User: The target is a ketosteroid isomerase-like protein from Azospirillum.

Target sequence: MLRNDDDHQLVAKAVAALRDAMLAGDGATLQAMTMDQLTYGHSNSRLEDKAGFVGSLDGKNAFKALDLSDHAIQVVGDVAIARHTFDCVNNLADGKTSTAHIKVLQVWTKVDGSWKLLARQASPLPA

Starting binder: SKEALKKRKKLLKELFADKNFFKRVKKEPELAKDLKELMKLKKKAEKYDKAGDDEKYSETAEQAIDLINKMQAFLFGG

The two are predicted to dock like this:
């Protein structure tokens, strides 16, 4: 029987794959890895639905860099809580950039053997 | 320079053609003042372009791009 160690690894891989898809602007992968019921909260408290989240990234070079660190993953049955530090460099127009340094909570749910993102919320970290 | 001006005109045209960006901006009450200011900057840039005032066009376009970037960071950052 596959146990929490296997699910823990699967969730960790899903977190990494989501980060890779976000960095790549890979809308097809973002669509496949997220629940239709997704709520995506930004560090400024804006909420987006799945269409907003995928649409903001699909086919775009939104991130110059995106690094996740300080991972903590807890699996409770078919639900997983992933927490990490999220450091990014956003591409802006005219060759300019901005940065974010935020703490992220992700809620994952297991659907037909695959882990899909159900919710994400970010909050600012102190400078 | 003539090359920098050409690039800036092209960039500004592309930014104002981004329908997804403006669709999202119009839904955000916090961005209403910024949108109003951005539209003023657009008209001002068009005026200077027609007048052939390259220096004021470039300055106005830079202000519009900076405001767009600020609004973008609000919508899609982090």
């Amino acid at each position: 029987m596959l146990r929490n160690d296997d699910d823990h690894q699967l969730v960790a891989k899903a977190v990494a794959a989501l980060r890779d898809a976000m960095l790549a602007g890979d809308g097809a992968t973002l669509q496949a890895m997220t629940m239709d019921q997704l709520t995506y909260g930004h560090s400024n408290s804006r909420l987006e639905d799945k269409a907003g989240f995928v649409g903001s990234l699909d086919g775009k070079n939104a991130f110059k860099a995106l690094d996740l660190s300080d991972h903590a993953i807890q699996v409770v049955g078919d639900v997983a809580i992933a927490r990490h530090t999220f450091d990014c460099v956003n591409n802006l127009a005219d060759g300019k950039t901005s940065t974010a340094h935020i703490k992220v909570l992700q809620v994952w749910t297991k659907v037909d053997g695959s882990w899909k993102l159900l919710a994400r919320q970010a909050s600012p970290l102190p400078a | 320079s003539k090359e920098a001006l050409k690039k800036r005109k092209k960039l500004l045209k592309e930014l104002f053609a981004d329908k997804n960006f403006f669709k999202r901006v119009k839904k955000e009450p916090e961005l209403a003042k910024d949108l109003k200011e951005l539209m003023k900057l657009k008209k001002k840039a068009e005026k200077y372009d027609k007048a052939g005032d390259d220096e004021k066009y470039s300055e106005t376009a830079e202000q519009a791009i900076d405001l767009i970037n600020k609004m973008q960071a609000f919508l899609f950052g982090g």

All structures and binding effects here are computed predictions that experiments would have to confirm.

What does the binder mutation F74R do?

Model: It brings a large predicted loss. In the binder's fourth helix, F74 rests against target R46, and its backbone hydrogen-bonds to target N44. With arginine, the binder has no reliable placement, possibly because it needs the aromatic ring.

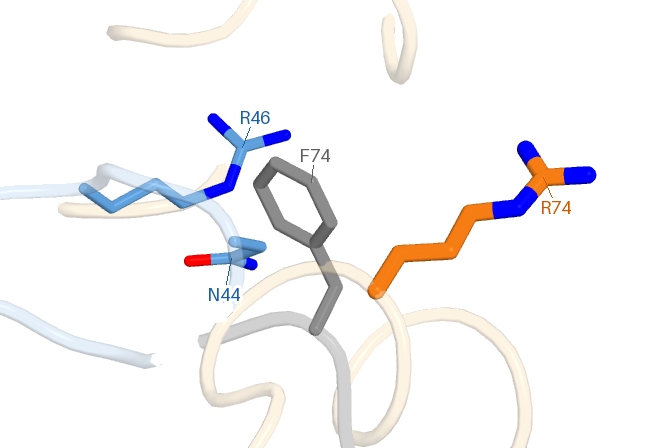
F74R, with the old side chain in gray, the new one in orange, and target N44 and R46 in blue. Only one of the repeated predictions is pictured each time, with dashes for its possible hydrogen bonds; the text counts only contacts that most of the models share.

User: What about R8F?

Model: Predicted affinity is much lower. R8, in the binder's first helix, forms a salt bridge with target D94. Phenylalanine cannot supply that charge, which may be why no clear binding mode emerges.

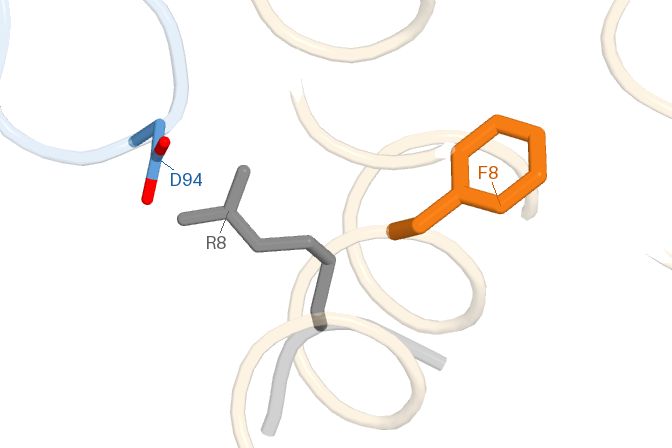
R8F near target D94, with the variant overlaid on the earlier design's pose.

User: And L15H+F74L?

Model: This design is far inferior by the score. Binder L15 normally touches target A93 from the first helix, so the pair makes one contact more polar while removing the ring at binder position 74. The complex becomes uncertain, and this design alone cannot separate the two effects.

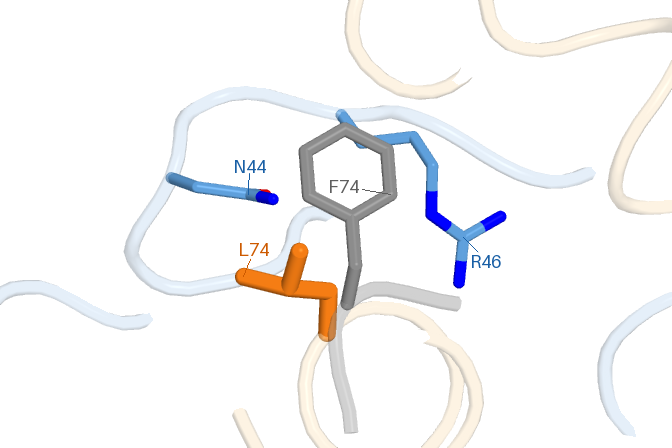
The F74L mutation beside target N44 and R46.

User: How does E28W fare?

Model: Predicted affinity is about the same, so the starting binder remains the current lead. This binder loop position gives up a salt bridge with target R46, while tryptophan lies against target R46 and L47. Contacts also shift along the binder's fourth helix, and the gains and losses may cancel.

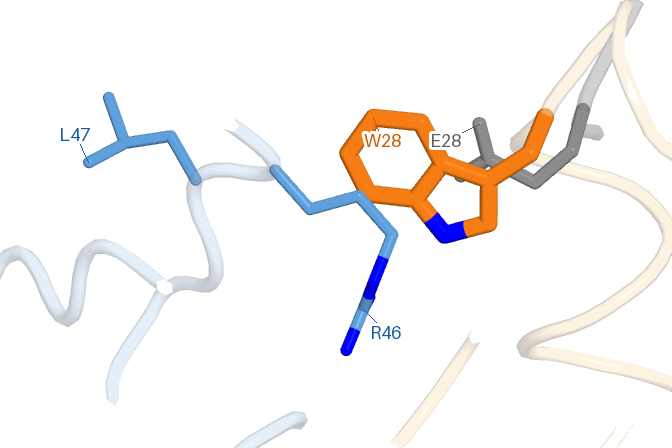
E28W with target R46 and L47.

User: What does F74L do alone?

Model: The modelled interaction gets weaker. Leucine is hydrophobic but lacks the flat ring that meets target R46, and no dependable pose results. The loss is smaller than with L15H+F74L, suggesting that L15H adds harm in that pair.

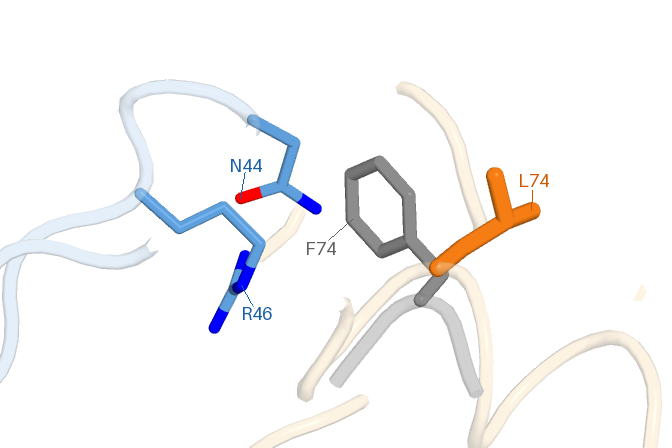
F74L next to target N44 and R46.

User: And an acid there, F74D?

Model: The predicted loss is large. Aspartate might seem a natural partner for target R46, yet the binder finds no convincing placement. Opposite charge apparently cannot replace the bulk of phenylalanine.

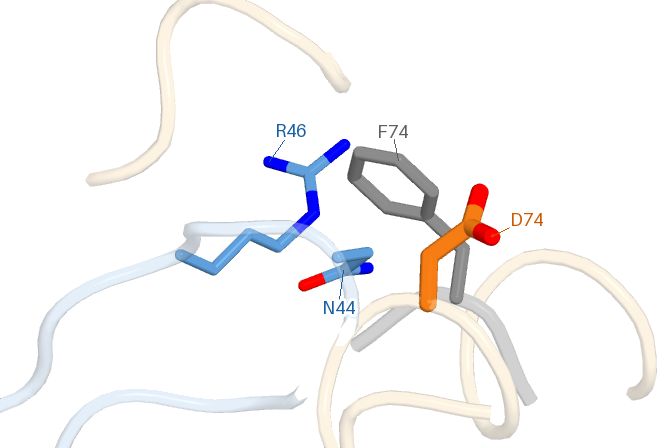
F74D alongside target N44 and R46.

User: What happens with R8A+G78P?

Model: The modelled interaction gets much weaker. Alanine removes the charge that pairs with target D94, while proline constrains the binder's last residue, whose backbone otherwise hydrogen-bonds to target R120. Either could matter, and the new geometry is too uncertain to tell.

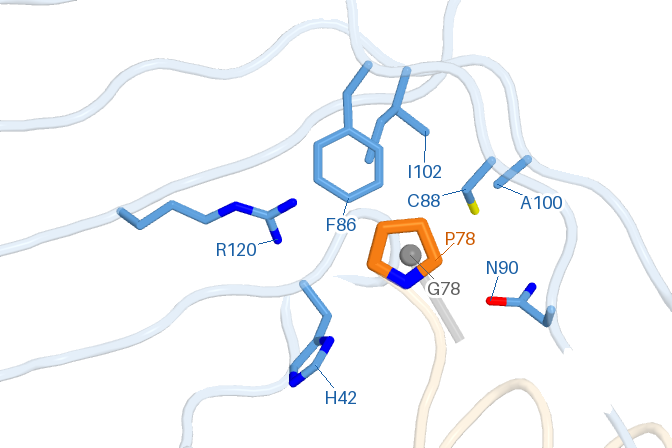
G78P among target residues including H42, F86, I102 and R120.

User: How about R8L+L75F?

Model: By the score, it is far inferior. Leucine cannot bridge to target D94, and phenylalanine enlarges a fourth-helix residue that leans on target R46. No trustworthy pose remains. Every design replacing binder R8 fares badly, which suggests its charge matters, though L75F may contribute here.

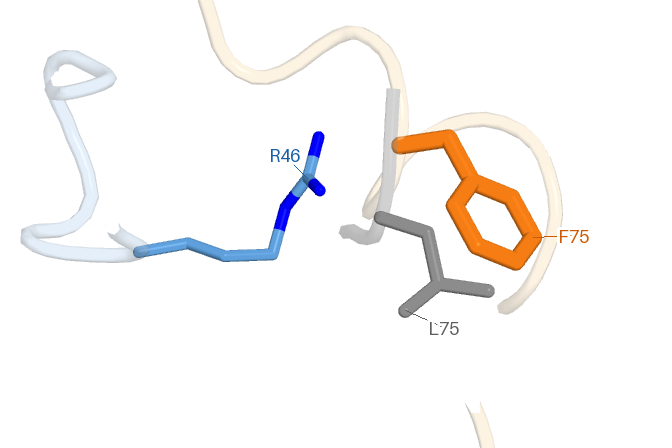
The L75F mutation beside target R46.

User: What does F74K give?

Model: Predicted affinity is lower. A flexible, positive chain replaces the ring beside target R46, leaving the binding mode unresolved. Since acidic and hydrophobic replacements also lose, the missing ring is a likelier common cause than charge repulsion.

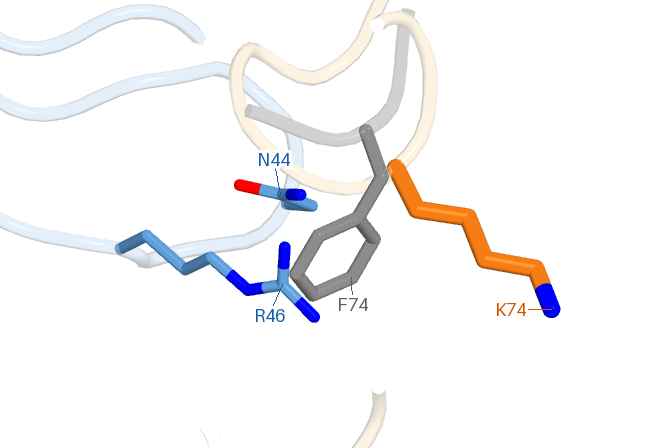
F74K with target N44 and R46.

User: And I65R+F76K?

Model: Together they cause a large predicted loss. In the current lead, these fourth-helix residues touch target D94 and S56, respectively. Both hydrophobic side chains become charged, and without a reliable complex neither mutation can be singled out.

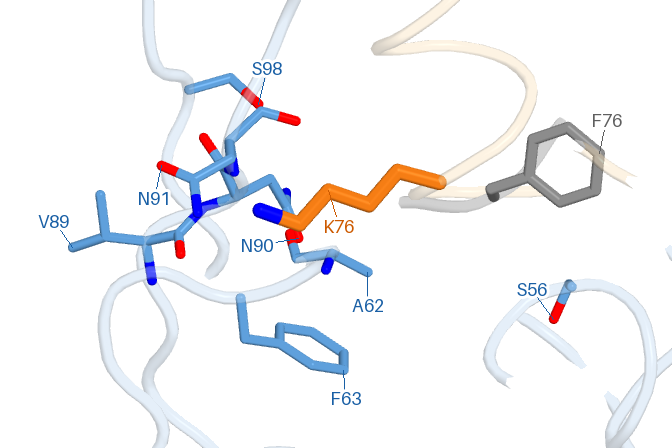
F76K overlaid on the earlier design's pose, near target residues including S56, A62, F63 and N90.

User: What about R24K?

Model: Predicted affinity is much higher, and this design becomes the current lead. In the binder's second helix, lysine keeps the salt bridge to target E48 and still sits near the positive target R46. However, a simple contact with target G52 becomes a hydrogen bond to its backbone, so the smaller charged group may fit better.

Elsewhere, binder Q72 meets target L92, and binder F76 moves from target S56 to N90 and L92. Binder F74 loses its contact with target R46, as does binder G78 its bond to target R120.

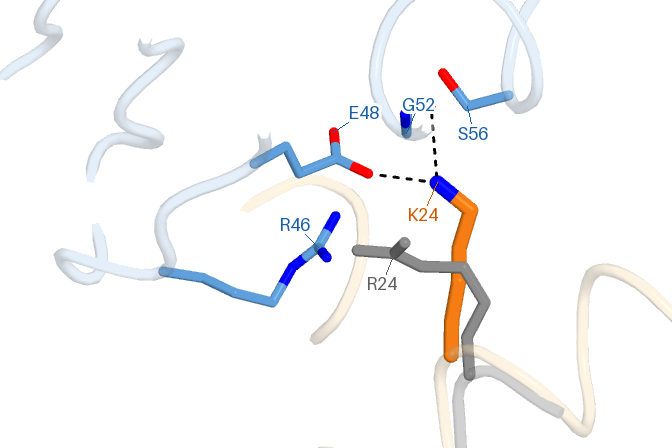
R24K with target R46, E48, G52 and S56.

User: With R24K carried forward, what does L75F do?

Model: The modelled interaction becomes much weaker. Like leucine, phenylalanine touches target R46 and bonds to it through the backbone. Binder F74 regains contact with that arginine, but binder K24 loses its links to target E48 and G52. The larger ring may therefore disturb the fit of the second helix.

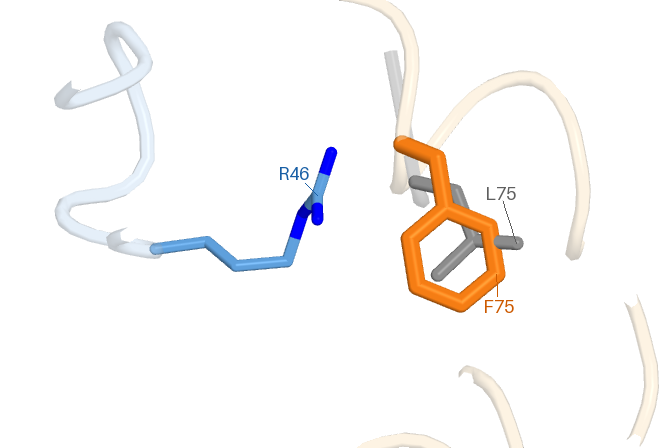
L75F next to target R46.

User: How does F74N compare with the current lead?

Model: It is far inferior by the score. The backbone hydrogen bond to target N44 survives, so the contacts do not explain the result. Perhaps phenylalanine helps hold the binder's own shape.

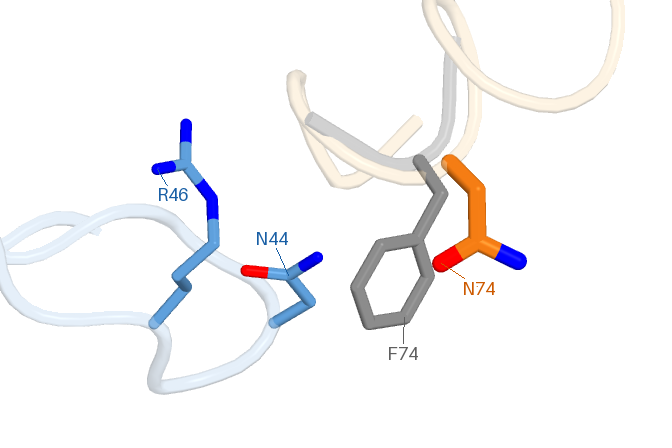
F74N near target N44 and R46.

User: What comes of N69A?

Model: It yields a predicted gain and joins R24K in the current lead. The fourth-helix asparagine touches target L92 and A93 and hydrogen-bonds to the latter's backbone. Alanine instead nestles against target L92 and K96, while binder Q72 takes over the contact and bond with A93. The smaller residue may make room for this exchange, although binder E62 now approaches the similarly charged target D94.

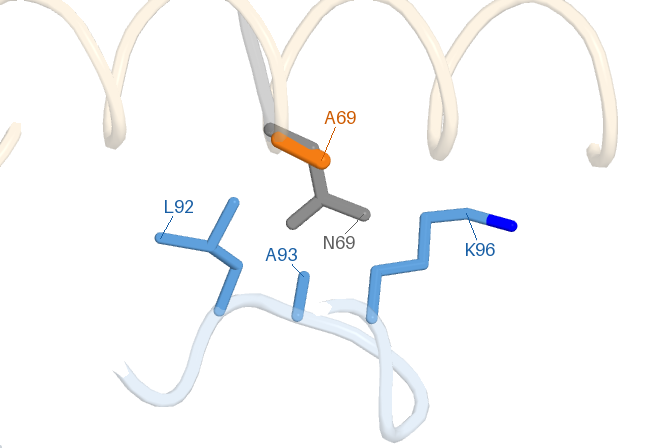
N69A with target L92, A93 and K96.

User: And E62Q+A69T?

Model: Predicted affinity is lower, so neither mutation is kept. In the fourth helix, binder Q62 replaces the like-charge pairing with a hydrogen bond to target D94, and binder T69 adds contact with target A93. However, binder Q72 no longer rests against A93, and binder D66 comes near the negative D94. Threonine may crowd the site, but its effect is not isolated.

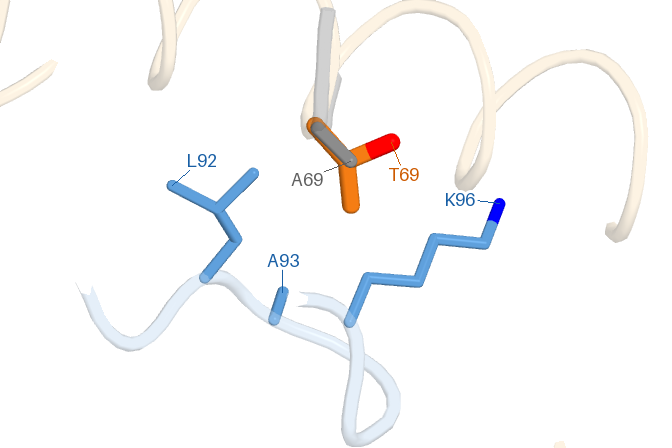
A69T beside target L92, A93 and K96.

User: What about Y57W+F76R?

Model: The modelled interaction gets stronger, and both fourth-helix mutations enter the current lead. Binder position 57 makes no lasting target contact with either side chain. Binder R76 keeps the backbone bond to target H42 and the contact with N90, trades target L92 for A62, and adds hydrogen bonds to N90 and the A62 backbone. Arginine's long, hydrogen-donating side chain plausibly suits these polar groups, though an indirect contribution from Y57W remains possible.

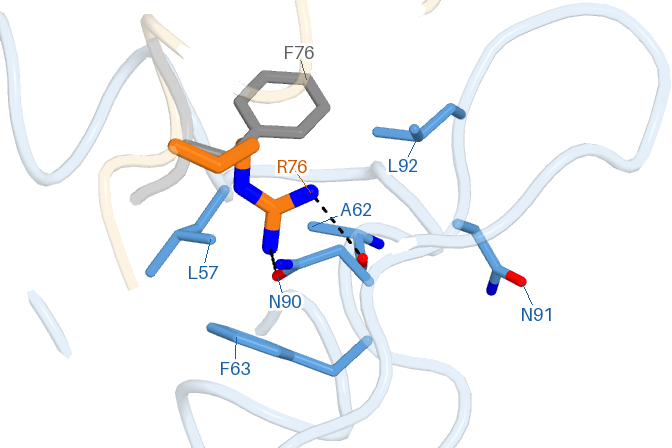
F76R among target residues including A62, F63, N90 and L92.

User: Which design is best overall?

Model: R24K+Y57W+N69A+F76R is far superior to the start by the score, and its interface is confidently predicted.

Final sequence: SKEALKKRKKLLKELFADKNFFKKVKKEPELAKDLKELMKLKKKAEKYDKAGDDEKWSETAEQAIDLIAKMQAFLRGG

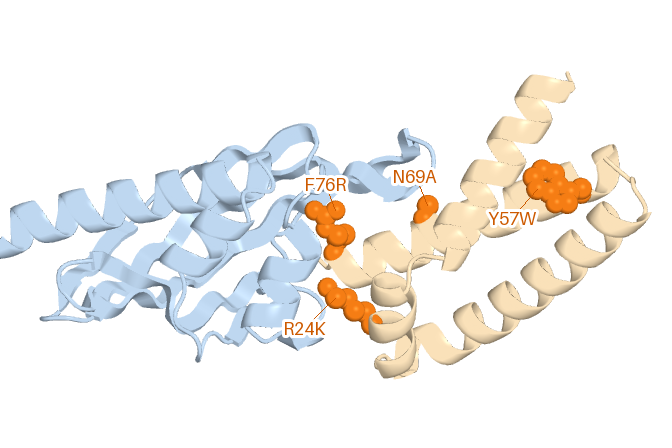
The final complex, with the target pale blue, the binder pale orange, and side chains that differ from the start as orange spheres.

User: What does this target want from a binder?

Model: The predictions favor positive residues facing the target's acids: arginine at binder position 8 for target D94, and lysine at 24 for target E48 and the G52 backbone. On the binder's fourth helix, they favor a small alanine at 69 against target L92 and K96, with binder Q72 reaching target A93. Near the binder's end, they favor phenylalanine at 74, leucine at 75 and, at least alongside W57, arginine at 76. The backbones of these three bond to target N44, R46 and H42, respectively.

They disfavor replacing binder R8 or F74, or enlarging L75 to phenylalanine. Histidine at 15, glutamine at 62, arginine at 65, threonine at 69, lysine at 76 and proline at 78 appear only in losing pairs, so the case against each is less certain.